# A nanobody against a PIN domain nuclease, substitution by substitution

The target was a PIN domain nuclease from Pseudomonadota.

Target sequence: MDMRYVPDTNALIYLLDNRLAQPFPPGQYGYSVITEIELLSWPKMQPQTEGHCRDLLATMHRIELDAPIRETTITLRREHRLKLPDALIAACAIHFDAILLTNDQRLSNIPDLHCQPLELKSA

Starting nanobody, numbered sequentially along the chain: EVQLQASGGGFVQPGGSLRLSCAASGSTSIIFIVGWFRQAPGKEREFVSAINLVIAGDSYYADSVKGRFTISRDNSKNTVYLQMNSLRAEDTATYYCAPLKSMSNPGDVAYWGQGTQVTVSS

Folding the sequences together gives this model.
Amino acid sequence: MDMRYVPDTNALIYLLDNRLAQPFPPGQYGYSVITEIELLSWPKMQPQTEGHCRDLLATMHRIELDAPIRETTITLRREHRLKLPDALIAACAIHFDAILLTNDQRLSNIPDLHCQPLELKSA
Amino acid sequence: EVQLQASGGGFVQPGGSLRLSCAASGSTSIIFIVGWFRQAPGKEREFVSAINLVIAGDSYYADSVKGRFTISRDNSKNTVYLQMNSLRAEDTATYYCAPLKSMSNPGDVAYWGQGTQVTVSS
Repeated sequence: MDMRYVPDTNALIYLLDNRLAQPFPPGQYGYSVITEIELLSWPKMQPQTEGHCRDLLATMHRIELDAPIRETTITLRREHRLKLPDALIAACAIHFDAILLTNDQRLSNIPDLHCQPLELKSA
Repeated sequence: EVQLQASGGGFVQPGGSLRLSCAASGSTSIIFIVGWFRQAPGKEREFVSAINLVIAGDSYYADSVKGRFTISRDNSKNTVYLQMNSLRAEDTATYYCAPLKSMSNPGDVAYWGQGTQVTVSS
């Protein structure tokens, strides 16, 4: 697997809300099962938006929560006090040596995690 | 429901070039993949090309058009193009664009629109 990017949950929300100034960069994409759960469990999700979300995720590879990812998640939570979803998503990116697409600047100080911000459309 | 409208067809001699445009009406909905299809009289509609609007640089082509056709987008105009070069008589068809769920499957296309006629003849 030569996965290049893992978007965080907010990156996908920006895409679904048409808030991105540019498409995602070229390459192969993966997403964490926690991102799938967070997106599809949103209480205000409309039926047409749910369909778009499932179609979007279908263009990407779903990353399962295997033992190496779980161990990295545990370490990230202990050492950086990350909330569970953030730690899982970061662990996925670290596991595949992929770039995390995120606008959360607090993640930039995590060793072995490579972050790239997303340009948003002007307000 | 977003409708995609193809335009830019015409008459062209063999070896010539033509650029088709695909534009959305009511463009507040996100479209992830746009596909081009064509249908010659008496034949089934066939896949020509597709472009992923979510991930840059992700395009696909039917074998019959590889190297001659280029699909692209203009982010500033929310428009998808099909550049057709080295045209042949067998490229004569009505060309359609439609939103897709996958890069090669016309899946949930509910409406194909009128299309745009391309005629390649001496």

Every structure and outcome below was computed, and none has been confirmed by experiment.

## The CDRs and the target's central contacts

The binder bearing T28R/F32P/K101H was predicted to engage the target more tightly than the starting design, and became the incumbent. In CDR1, R28 brushed the target's N18, while P32 kept phenylalanine's packing on target H52 and L56 but not D55. In CDR3, H101 replaced lysine's salt bridge to D55 with a hydrogen bond and packing. Binder I30 also gained a backbone hydrogen bond with target L16. No single substitution could be credited.

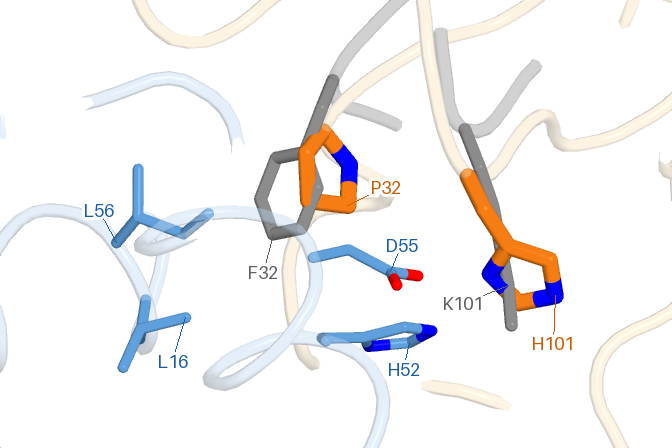
F32P and K101H near target L16, H52, D55 and L56, with old side chains in gray, new ones in orange and target residues in blue. Dashes in these pictures mark polar contacts in a single prediction; the text follows the consensus of the predictions, so the two can differ.

There was reason to expect that A56I, in CDR2, made binding weaker, and it was dropped. The alanine had packed on target P23 and formed a backbone hydrogen bond with F24. The mutant could not be placed reliably, so it was unclear whether the branched side chain simply lacked room in this setting.

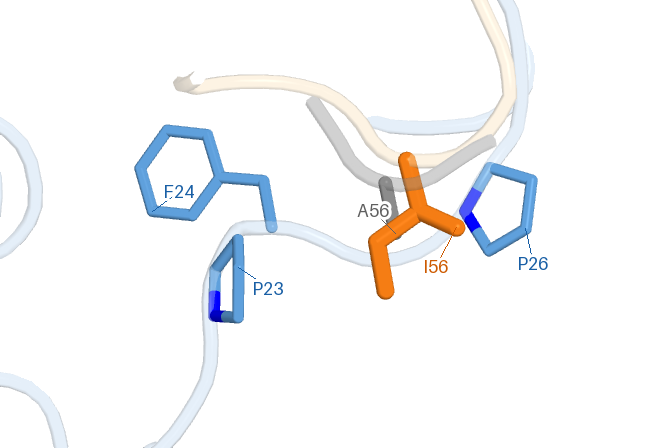
A56I beside target P23, F24 and P26.

For the P32V mutant, predicted affinity declined, and proline stayed. It had rested on the target's helical H52 and L56, whereas valine yielded no trustworthy pose. Both are small and nonpolar, so proline's constraint on the backbone may have helped shape CDR1.

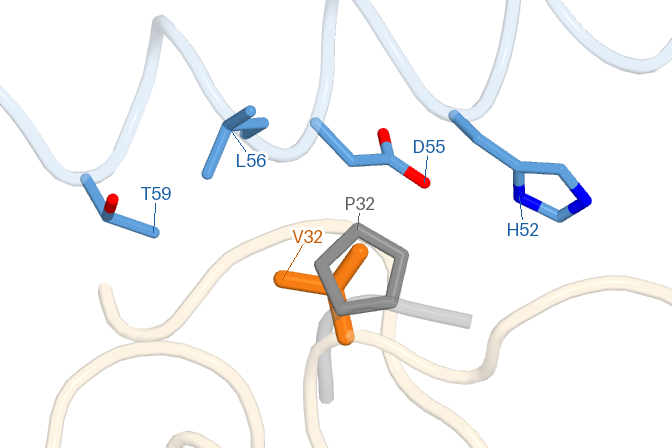
P32V with target H52, D55, L56 and T59.

The binder bearing V54L was modelled as binding about as tightly as the incumbent, and was not adopted. Like valine, this CDR2 leucine packed on target L15 and L56 and shared a backbone hydrogen bond with F24, suggesting that the extra carbon added little. Binder I30 gained packing on target N18 but lost its bond to L16, and binder A56 left target P23.

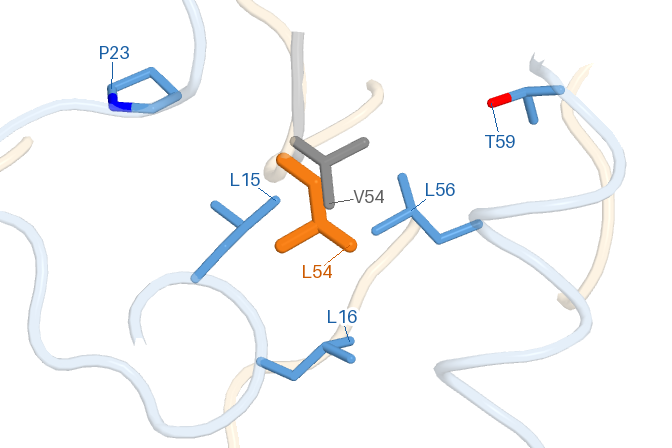
V54L among target L15, L16, P23, L56 and T59.

## CDR1 and CDR2 at the margins of the interface

G26D/S27T was expected to weaken binding, and was set aside. In CDR1, G26 had made no consistent contact and S27 had only grazed target Q48. The mutant's placement was uncertain, and such sparse contacts did not explain the loss.

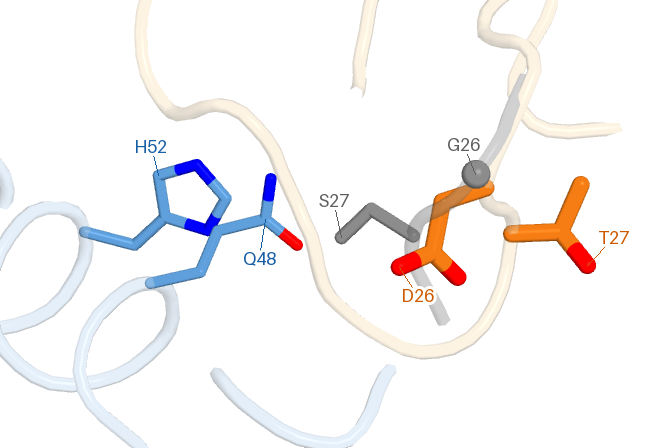
G26D/S27T laid onto the earlier design's pose, near target Q48 and H52.

For the L53V mutant, computed affinity improved, making it the incumbent. Either side chain at this CDR2 position only skimmed target P23. The gains lay elsewhere: binder I30 packed on target N18, binder I33 on target T59, and framework N75 made a backbone hydrogen bond to target K121. The smaller residue may have let the binder settle differently.

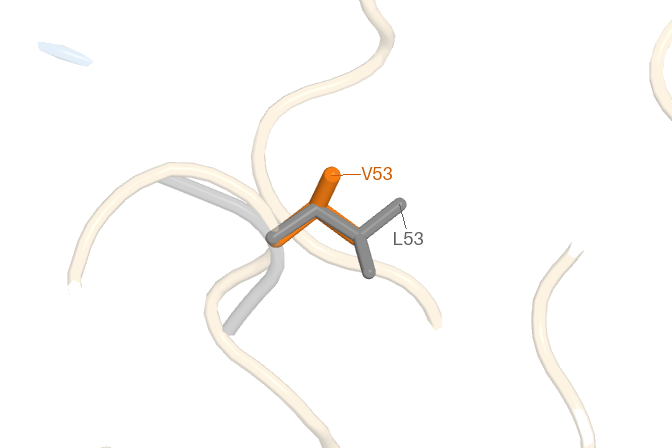
L53V, with no target residue close enough to be drawn.

The binder bearing I33Y was predicted to engage the target far less tightly than the incumbent, and was discarded. The CDR1 isoleucine had packed against target T59. Tyrosine gave no dependable pose, perhaps because its long aromatic side chain could not fit beside that helix.

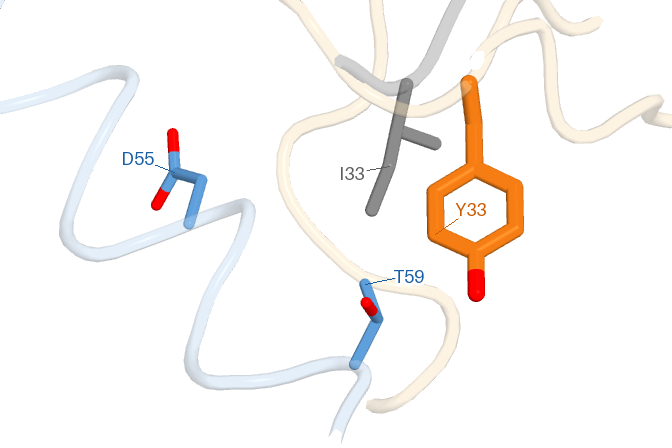
I33Y next to target D55 and T59.

There was reason to expect much weaker binding from S27D/P32D/L100R, which was also left behind. S27 had lacked a steady contact, P32 had packed on target H52 and L56, and L100 in CDR3 had just reached target D55. An aspartate at 32 would put negative charge near D55, but with three new charges and no credible pose, the cause remained open.

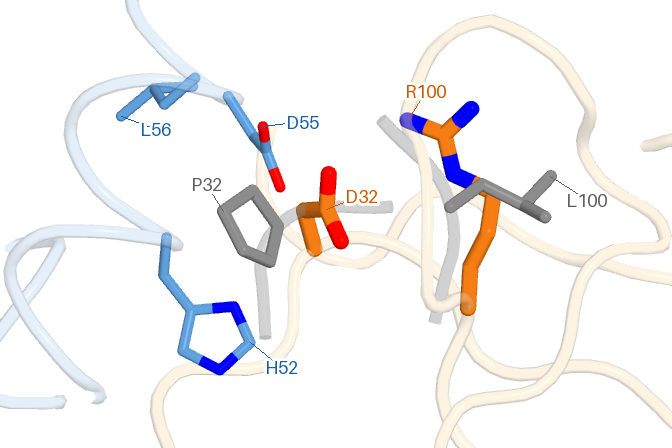
P32D and L100R near target H52, D55 and L56.

## CDR2 along the target's P23–P26 loop, and the adjoining helix

For the A56T mutant, predicted affinity fell sharply, so alanine remained. It had been packing on target P26 while its backbone bonded to F24. Threonine left the pose unresolved. Like isoleucine, it branches close to the backbone, and it also brings a hydroxyl to a largely nonpolar loop.

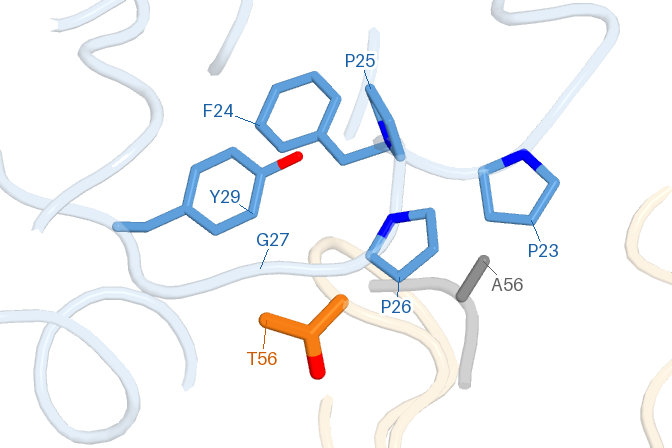
A56T laid onto the earlier design's pose, alongside target P23 through G27 and Y29.

The binder bearing V54A/A56I was predicted to engage the target more tightly than the incumbent, and replaced it. A54 kept its packing on target L15 but lost L56, while I56 spread across target P23, F24 and P26. Both retained their backbone hydrogen bonds with F24. Elsewhere, binder I30 reached target L15, binder N52 hydrogen-bonded to target T59, and binder N75 traded its bond to target K121 for packing on P23.

A56I alone had fared worse, so shrinking position 54 may have let the loop accommodate isoleucine. However, L53V had also arrived since then, and V54A was never tried alone.

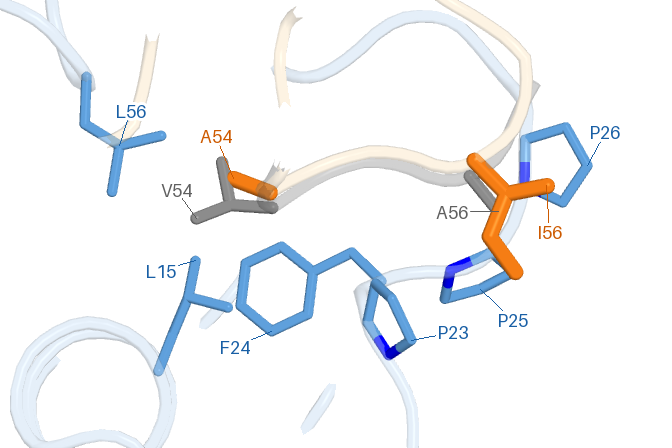
V54A/A56I against target L15, P23 through P26 and L56.

I33L was expected to strengthen binding, and was carried forward. Leucine packed on target D55 and T59, as isoleucine by then did. Binder A54 regained target L56, and binder N75 moved from target P23 to a hydrogen bond with the backbone of A21. Branching farther from the backbone may have allowed a closer fit without tyrosine's bulk.

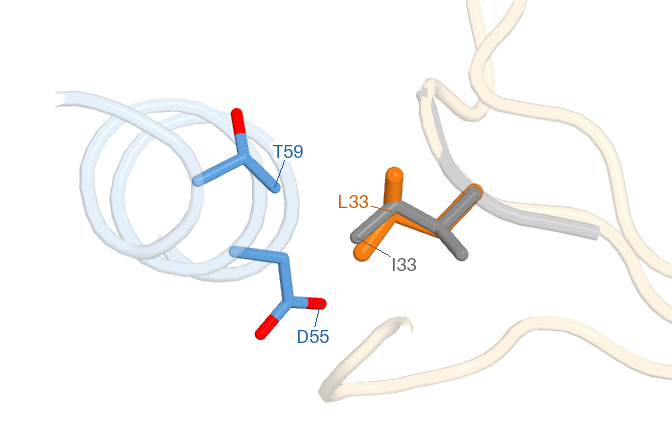
I33L against target D55 and T59.

For the I56N mutant, modelled affinity dropped steeply, and isoleucine was retained. Asparagine still touched target P23 and P26 and kept the backbone bond with F24, but no longer packed on F24. Binder N75 also lost its bond to target A21. A polar amide was probably a poor cover for these proline and phenylalanine rings.

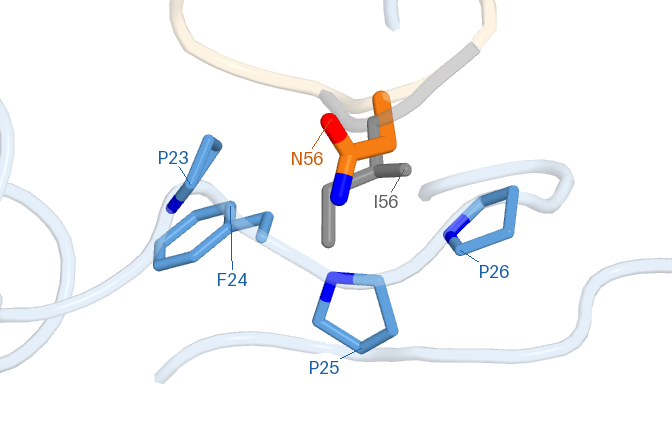
I56N beside target P23, F24, P25 and P26.

## CDR3, CDR1 and the surrounding surface

The binder bearing L100Y was predicted to hold the target far less tightly than the incumbent, and was rejected. Leucine had made only glancing contact with target D55. With tyrosine the pose shifted, and Y100 packed on target P23 and formed a backbone hydrogen bond with G27. Binder I30 and N75 lost their bonds to target H52 and A21, respectively. The new contacts apparently did not make up for the displacement.

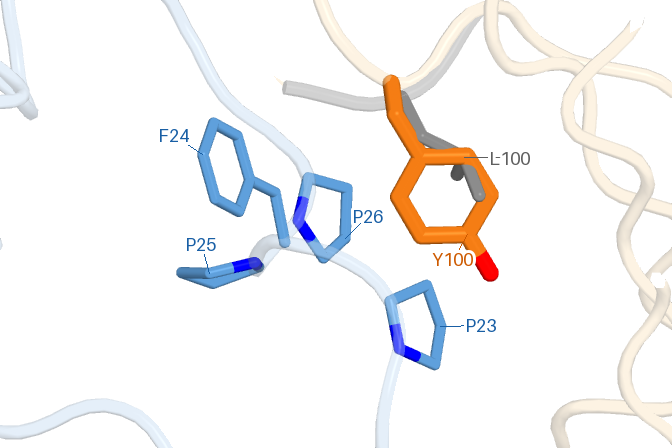
L100Y near target P23 through P26, with the old binder laid onto the new pose.

There was reason to expect that I30Q/P32Q/H101N made binding much weaker, and the incumbent stood. I30 had packed on target L15, L16 and N18, P32 on target H52 and L56, and H101 had packed on and hydrogen-bonded to target D55. Flexible polar amides plausibly suited the leucine-rich surface poorly, but no convincing pose emerged and the substitutions could not be separated.

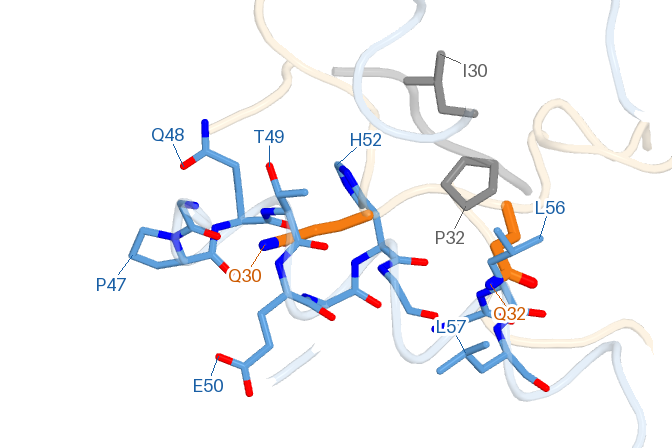
I30Q and P32Q laid onto the earlier design's pose, by target Q46 through C53 and D55 through L57.

For the S29G/I55P mutant, predicted affinity declined greatly, and neither substitution was kept. Binder S29 had lightly touched target L16, T49 and H52, and binder I55 had packed on target Y29. The mutant's position was uncertain. Glycine could have loosened CDR1, or proline could have distorted CDR2 between the residues bonded to target F24.

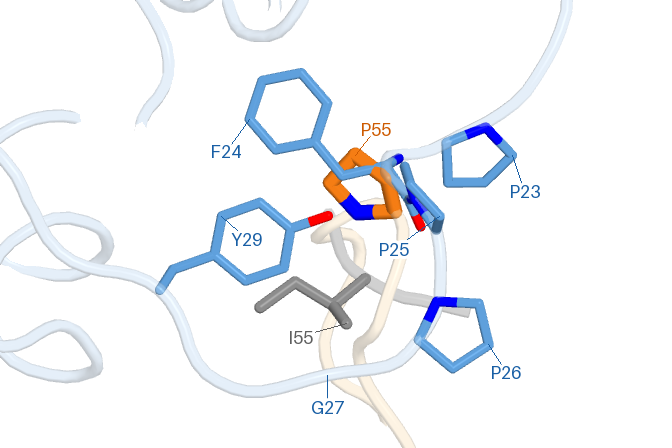
I55P laid onto the earlier design's pose, near target P23 through G27 and Y29.

The binder bearing S29H was predicted to engage the target more tightly than the incumbent, and took its place. Where serine had only grazed the surface, histidine hydrogen-bonded to target D17 and packed on W42, Q46 and T49. A polar ring can do both jobs, which likely suited this mixed patch. Binder R28 gained a salt bridge with D17, and binder P99 packed on target H52, although binder I30 lost its backbone bond to H52.

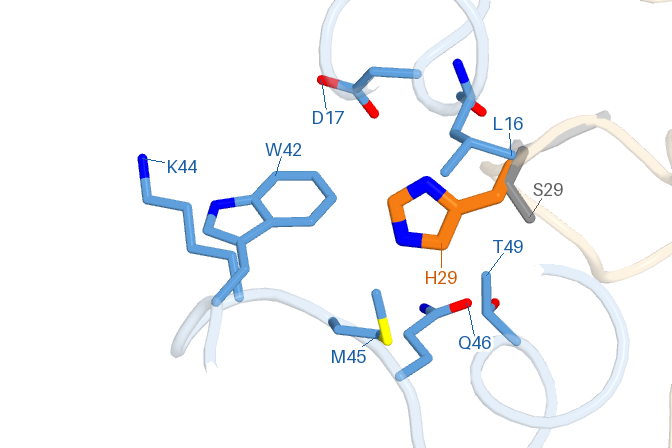
S29H among target L16, D17, W42, K44, M45, Q46 and T49.

L100W was expected to make binding far weaker, so leucine stayed. Tryptophan turned a marginal contact with target D55 into packing and a backbone hydrogen bond, and binder P32, N52 and I55 gained contacts too. However, binder R28 lost its salt bridge to target D17, H29 left target W42, and L33 left target T59. As with tyrosine, a large ring here seemed to disturb more valuable contacts elsewhere.

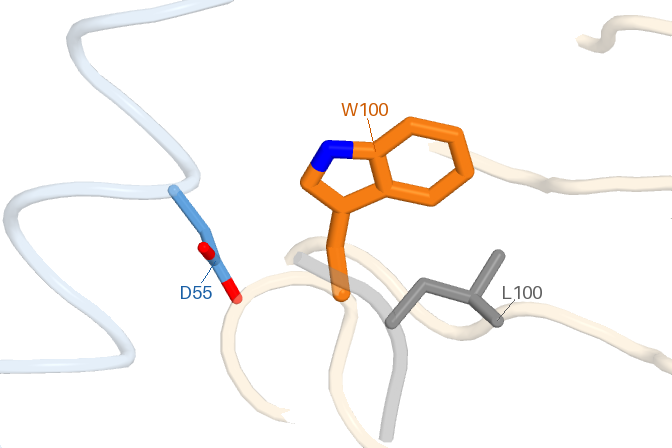
L100W beside target D55.

For the H29S/A54V/I56A mutant, which restored three starting residues, computed affinity fell heavily, and the reversions were not kept. Binder S29 hydrogen-bonded to target T49 but lacked histidine's reach to D17, W42 and Q46. V54 made the same contacts as alanine, while A56 gave up packing on target P23 and F24. Binder R28, I30 and R73 lost contacts with target D17, L15 and N18, respectively. The result agreed with the earlier gains without apportioning them.

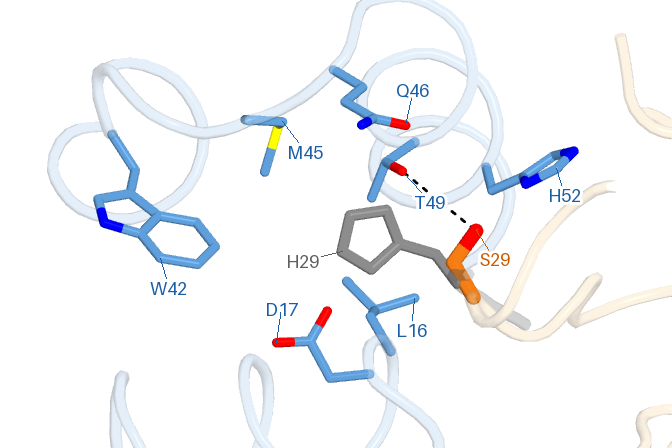
H29S near target L16, D17, W42, M45, Q46, T49 and H52.

## The interface as a whole

The best design carried T28R/S29H/F32P/I33L/L53V/V54A/A56I/K101H. It was predicted to bind far better than the start, with a confidently modelled interface.

Final sequence: EVQLQASGGGFVQPGGSLRLSCAASGSRHIIPLVGWFRQAPGKEREFVSAINVAIIGDSYYADSVKGRFTISRDNSKNTVYLQMNSLRAEDTATYYCAPLHSMSNPGDVAYWGQGTQVTVSS

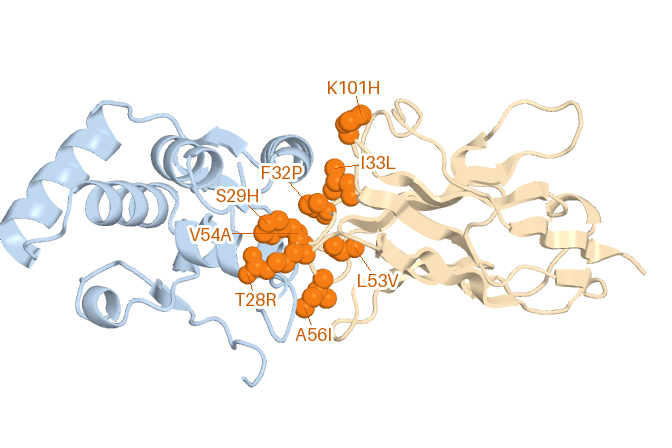
The final complex, with the target in pale blue, the binder in pale orange and side chains that differ from the start as orange spheres.

The predictions favored a CDR1 that combined polar and nonpolar contacts. Histidine at 29 bonded to target D17 and packed on W42, while R28 offered D17 a positive charge. I30 covered target L15 and L16, proline was preferred to valine at 32 against target H52 and L56, and leucine was the best residue tried at 33 against target D55 and T59. In CDR3, H101 met D55, though its contribution was never isolated.

In CDR2, the predictions favored nonpolar side chains, with the backbone at 54 and 56 bonded to target F24 and I55 resting on target Y29. Valine was preferred to leucine at 53, and isoleucine at 56 paid off in the company of V53 and A54. The substitutions to avoid were polar threonine or asparagine at 56 and large aromatics at 33 or 100, where even new local contacts could come at the expense of the wider fit.